# Editing a minibinder against a DUF718 protein

The target was a DUF718 domain-containing protein from Pseudomonadota.

Target sequence: MAKFMNVVRTTVKADCHDEFLEHHSKLSKYDGLLSQFLIQTGDYSYCFVAIWESESDLIKARPLMIEFLNAVRHMMEEISPELGVTDPVSGPVIFEQ

Starting binder: SLEEQLAEIMKMGELEAIRASKKLARKYGVDEKYVSDYVEIGGVSNPEALERFLKEFREEILKVNQ

Predicted starting complex, target first:
Amino acid sequence: MAKFMNVVRTTVKADCHDEFLEHHSKLSKYDGLLSQFLIQTGDYSYCFVAIWESESDLIKARPLMIEFLNAVRHMMEEISPELGVTDPVSGPVIFEQ
Amino acid sequence: SLEEQLAEIMKMGELEAIRASKKLARKYGVDEKYVSDYVEIGGVSNPEALERFLKEFREEILKVNQ
Repeated sequence: MAKFMNVVRTTVKADCHDEFLEHHSKLSKYDGLLSQFLIQTGDYSYCFVAIWESESDLIKARPLMIEFLNAVRHMMEEISPELGVTDPVSGPVIFEQ
Repeated sequence: SLEEQLAEIMKMGELEAIRASKKLARKYGVDEKYVSDYVEIGGVSNPEALERFLKEFREEILKVNQ
């Protein structure tokens, strides 16, 4: 069973920047989550990366991840009505070194 | 039919597929939030991601309409 990765791009409202970073210092641990990272890609731009033992582990965690997102949603810029405040991609890991 | 509508969504680009999935959710009595929640975490930005979503979405539609 392949490892699975989800990658979430977001832009944080300037006046919420410190609050956003404070929330991410308290990241939750989920069953099957191997690693998670928050990387800064611009002044207010971030990319959250999570690596899972399997896709099913991410699926089981999704309701709790949505609870976390709901708590910080007000700190984030809307990307579009269709996407909301996140620009995610996800997929199986097909190569690992 | 549901199967035909899911097959049509599978051919769409990301934004159109999201809009169509929300419309399909309304048609079958599924809360549109199901679609939004899925999209916000995993996305449907490529055909494989969309297929994974539609398989789960189909099961949710069937569950709600039992």

All structures and outcomes described here were predicted by computation rather than measured.

## 1. E56D

Carrying E56D, the binder was predicted to bind about as well as the starting design, which remained the reference, the best design so far. In helix 4, E56 had rested against target I59 and formed a salt bridge with target R62, while lying near the like-charged target E55. The shorter aspartate kept no steady contact. Reduced repulsion may have offset the lost interactions.

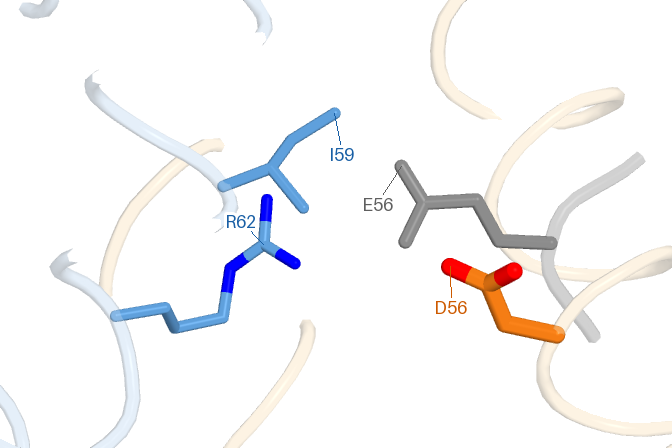
E56D, with the old side chain in gray, the new one in orange, and target I59 and R62 in blue. Only one of the repeated predictions is pictured each time, with dashes for its possible hydrogen bonds; a bond that most other predictions lack is treated as absent in the text.

## 2. D37Y

The D37Y mutant was a keeper, modelled to bind better, and became the reference. Like aspartate, the tyrosine in helix 3 lay against target I66, but it also reached target N70 and hydrogen-bonded to it. Binder I41 gained a backbone hydrogen bond to target N6. Either addition could have helped.

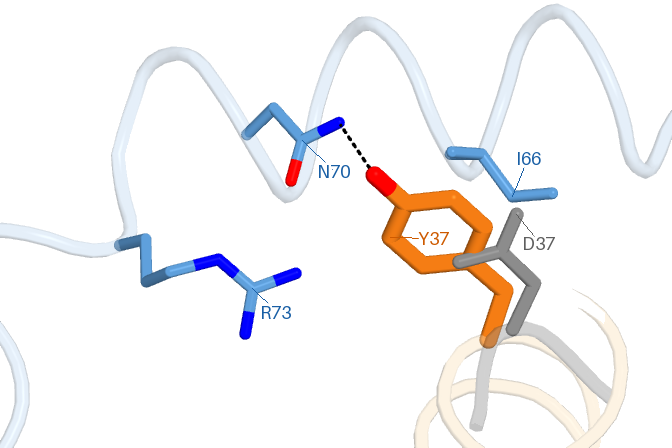
D37Y beside target I66, N70 and R73.

## 3. Y37F

Y37F was predicted to weaken binding greatly and was dropped. The mutant could not be placed reliably on the target. Phenylalanine lacks only the hydroxyl that had bonded to target N70, which suggested that this site suited a side chain with a polar end.

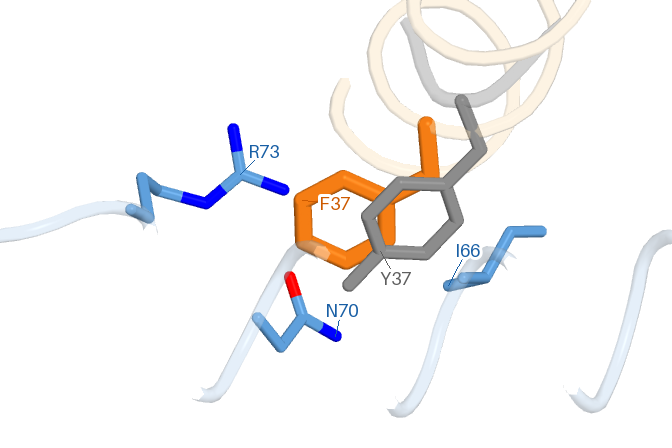
Y37F beside target I66, N70 and R73.

## 4. Y38W, V39K and E56Y

The mutant combining Y38W, V39K and E56Y was computed to have much lower affinity and was discarded. Its binding position was uncertain. In the reference, Y38 had leaned on target R62, V39 had touched target L83, and E56 had paired with target R62. Added bulk, a charge beside leucine or the missing acid could each have been responsible.

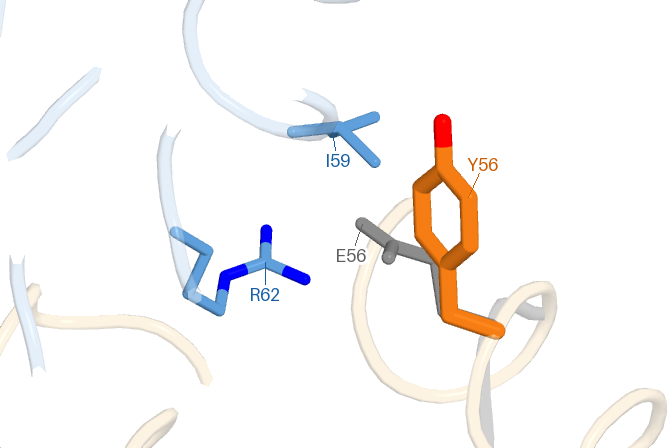
E56Y near target I59 and R62, with the mutant laid onto the earlier design's pose.

## 5. G42Q

After G42Q, the binder was expected to bind more tightly and became the reference. Glycine, at the end of helix 3, had offered only a backbone hydrogen bond to target S90. Glutamine kept backbone bonding there, nestled against target L58 and S90, and hydrogen-bonded to target E55 and R62. An amide both donates and accepts hydrogen bonds, which plausibly suited these oppositely charged neighbors. The gain came even though binder Y37 lost its bond to target N70, and binder E40 its contacts with target G84 and V85.

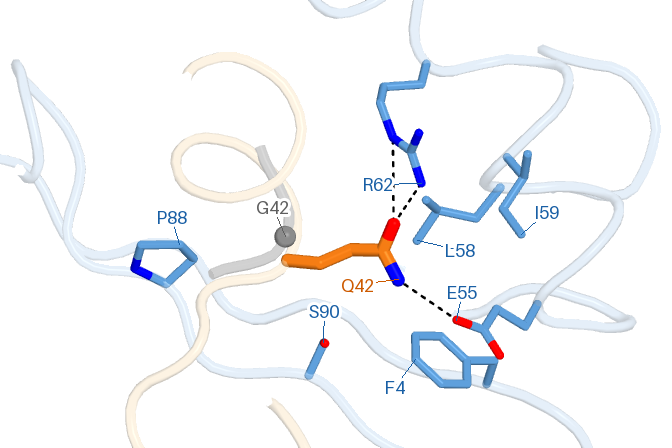
G42Q among target E55, L58, R62 and S90.

## 6. Y34F

In the Y34F mutant, the binder's predicted hold on the target was stronger, and the edit was carried forward. Neither ring at this helix 3 position touched the target steadily, so the contacts did not explain the improvement.

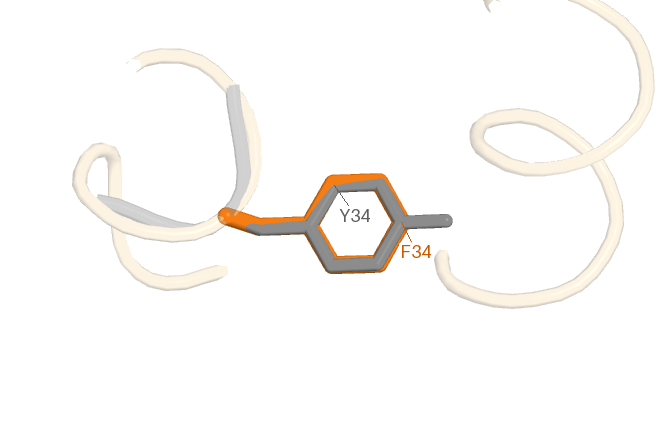
Y34F, with no target residue close enough to be drawn.

## 7. E56L

Carrying E56L, the binder was modelled as far weaker than the reference, so glutamate stayed. Leucine gave up the salt bridge to target R62 and only grazed that residue and target I59. Since aspartate had lost the same bridge harmlessly, the negative charge may have mattered more than the specific pairing.

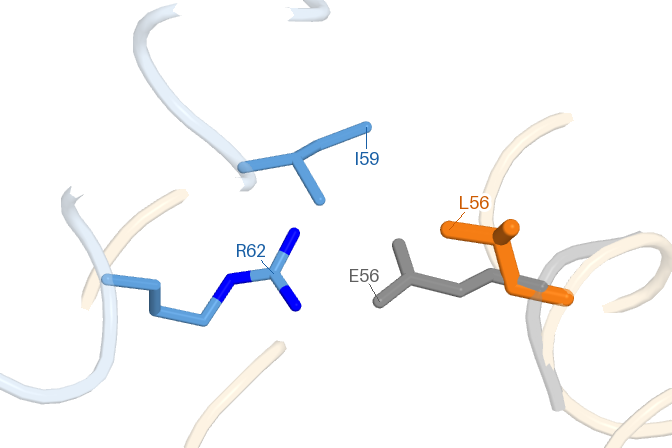
E56L beside target I59 and R62.

## 8. L15D

The L15D mutant was one to drop, with much poorer predicted binding. In helix 2, L15 had sat against target E82 and L83, whereas aspartate yielded no trustworthy complex. The edit probably sacrificed hydrophobic packing while bringing an acid close to the target's glutamate.

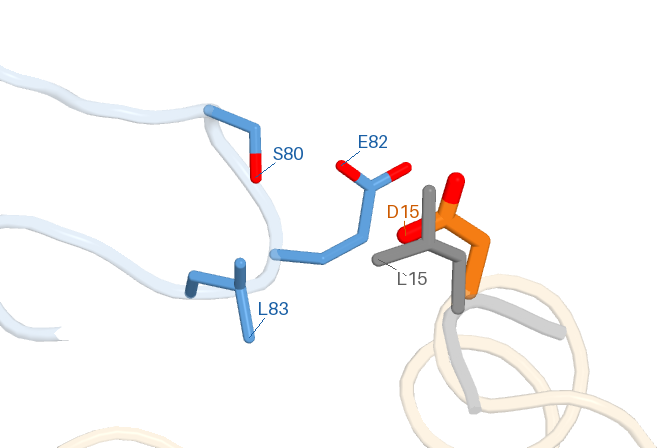
L15D near target S80, E82 and L83, with the mutant laid onto the earlier design's pose.

## 9. L15F

L15F was predicted to weaken binding sharply, and leucine was retained. Again, no reliable arrangement emerged. Phenylalanine preserved the hydrophobic character, so the patch at target E82 and L83 seemed to require leucine's size or shape as well.

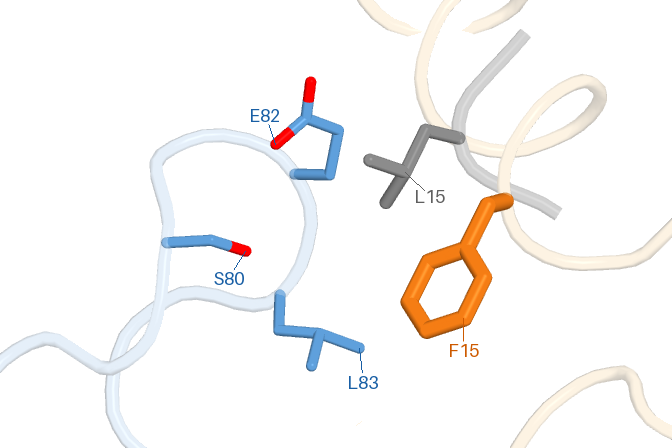
L15F beside target S80, E82 and L83.

## 10. G43L

Mutant G43L had far lower computed affinity and was set aside. The glycine, in the loop after helix 3, had only brushed target P88, and the mutant's placement was unresolved. There may have been no room for a side chain, or the loop may have needed backbone angles that favor glycine.

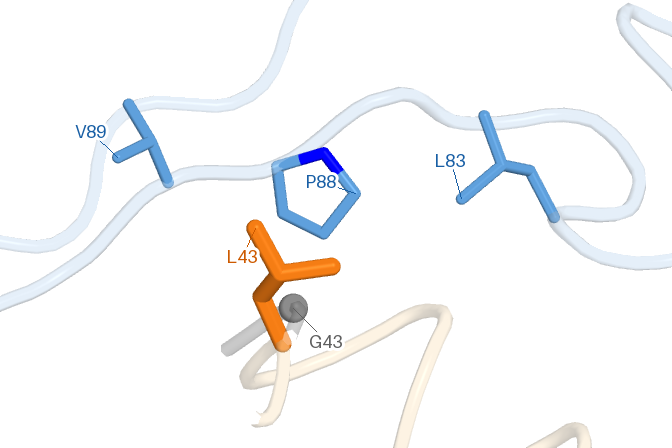
G43L beside target L83, P88 and V89.

## 11. S21A, Y37D and E40L

After S21A, Y37D and E40L, the binder was expected to bind more tightly, and all three edits entered the reference. Position 21, in helix 2, had no steady target contact before or after. Position 37 returned to aspartate and still touched target I66.

In helix 3, E40 had contacted target L69 and formed a salt bridge with target R73. Leucine gave up the bridge but lay against target I66, L69 and G84, keeping the backbone hydrogen bond to target T86. A nonpolar side chain plausibly suited this largely hydrophobic patch, although no single edit could be credited.

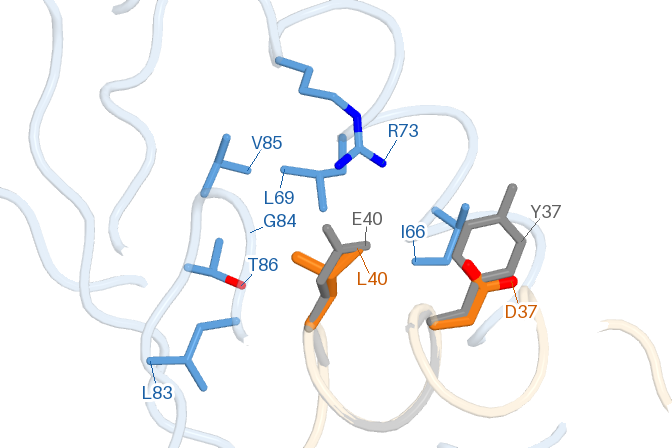
E40L and Y37D near target I66, L69, R73, G84 and T86.

## 12. D37E, L40E and R52K

In the mutant with D37E, L40E and R52K, the modelled hold on the target was much weaker, and the reference stood. E37 still touched target I66, while E40 recovered the bridge to target R73 but lost contact with target I66 and G84. In helix 4, R52 had lain against target F4 and hydrogen-bonded to the backbone of target S90; lysine paired with target E55 instead. The new salt bridges apparently did not repay the losses, though the edits' effects could not be separated.

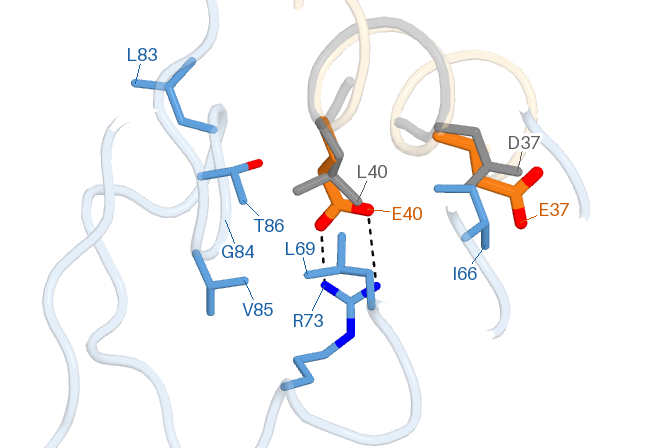
L40E and D37E near target I66, L69, R73, G84 and T86.

## 13. E56R

Carrying E56R, the binder was predicted to be far weaker than the reference, and the edit was rejected. Arginine still touched target I59 but formed its salt bridge with target E55 instead of R62. Binder Y38 lost contact with target R62, and binder R52 with target F4. A positive charge near these two arginines may have disturbed both, consistent with a preference for an acid at position 56.

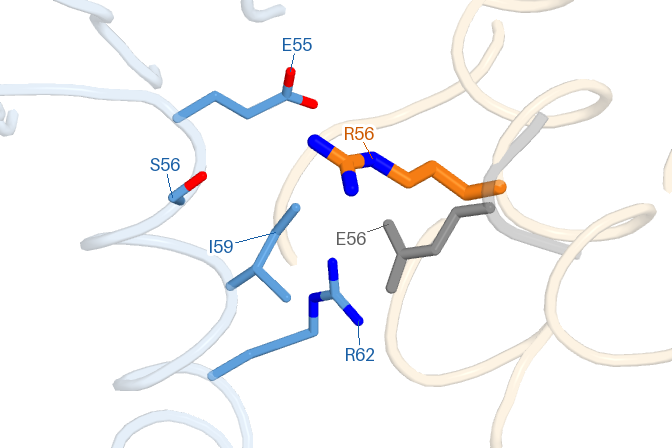
E56R among target E55, S56, I59 and R62.

## 14. R52V

The R52V mutant was dropped, as its computed binding was much worse. Valine touched target E55 but made neither of arginine's contacts with target F4 and S90. Other contacts shifted too, with binder I41 losing its bond to target N6. Lysine had also missed target F4 and S90, suggesting that arginine's reach and flat, hydrogen-bonding guanidinium group mattered.

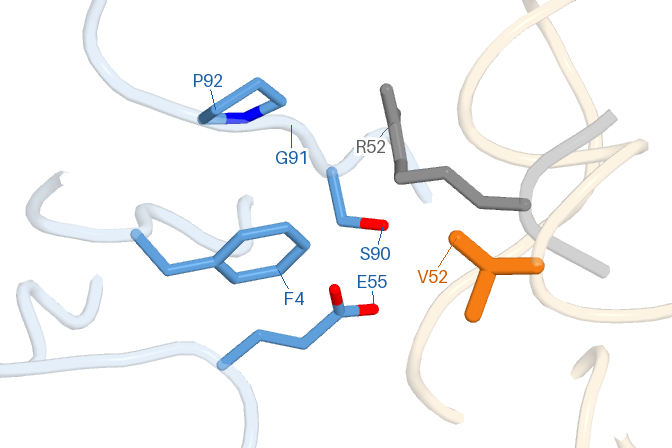
R52V among target F4, E55, S90, G91 and P92.

## 15. K33F

K33F was predicted to weaken binding and was not kept. The lysine in helix 3 had only skimmed target I66, and phenylalanine made no lasting contact, so the interface offered little explanation.

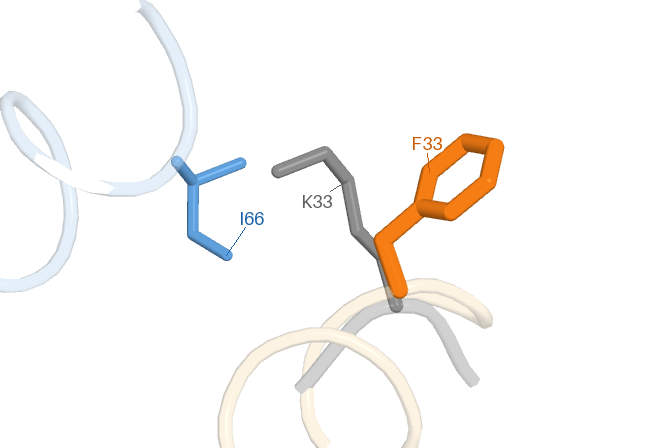
K33F near target I66.

## 16. Q42L

Mutant Q42L had much lower predicted affinity, so glutamine remained. Leucine preserved the contact with target L58 and a backbone bond to target S90, but could not hydrogen-bond to target E55 or R62. Binder I41 also lost contacts with target N6 and R62. Glutamine's advantage over both glycine and leucine pointed to its amide rather than bulk alone.

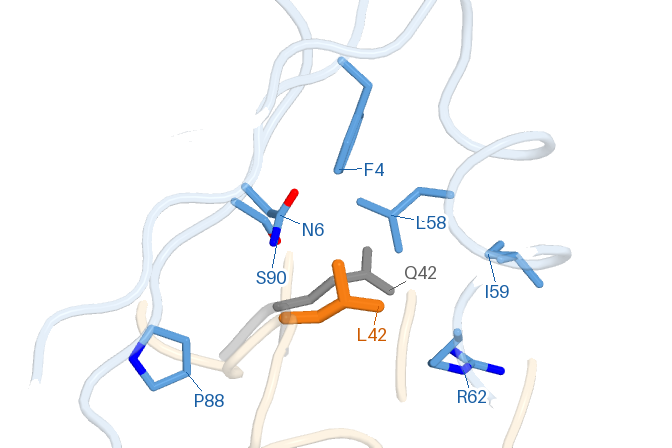
Q42L among target N6, L58, R62 and S90.

## What the target wanted

The best design overall was mutant 11, predicted to bind far better than the start, with a confidently modelled interface. It carried S21A, Y34F, E40L and G42Q, with position 37 back at aspartate.

Final binder: SLEEQLAEIMKMGELEAIRAAKKLARKYGVDEKFVSDYVLIQGVSNPEALERFLKEFREEILKVNQ

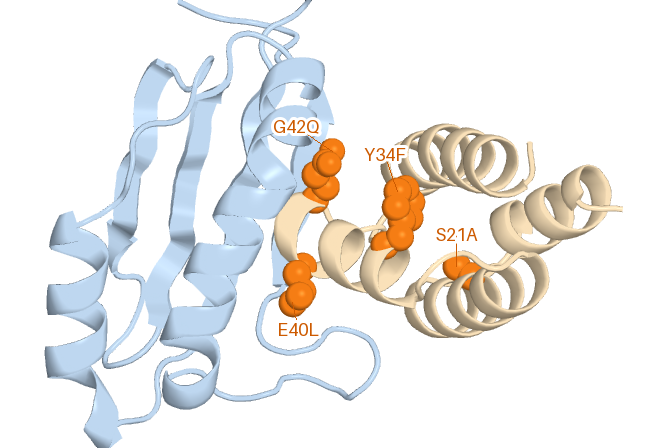
The final complex, with the target in pale blue, the binder in pale orange, and side chains that differ from the start as orange spheres.

The predictions favored a helix 3 that combined hydrophobic packing with well-placed polar groups. Binder L40 and I41 together covered target M65, I66 and L69, flanked by Y38 on target R62 and V39 on target L83, although none of these four was tested alone. Position 42 did best with glutamine, bonding to target E55 and R62. Position 37 accommodated aspartate or tyrosine, and phenylalanine was preferred at 34 for no evident reason.

Elsewhere in the binder, the predictions favored leucine at 15, glycine at 43, arginine at 52 for target F4 and S90, and an acid at 56 near target R62. The unedited I18 and R19 held target E82.

The predictions argued against phenylalanine at binder positions 15, 33 or 37, aspartate at 15, leucine at 43, and a positive charge at 56. They also disfavored replacing the polar side chains at 42, 52 or 56 with hydrophobic ones.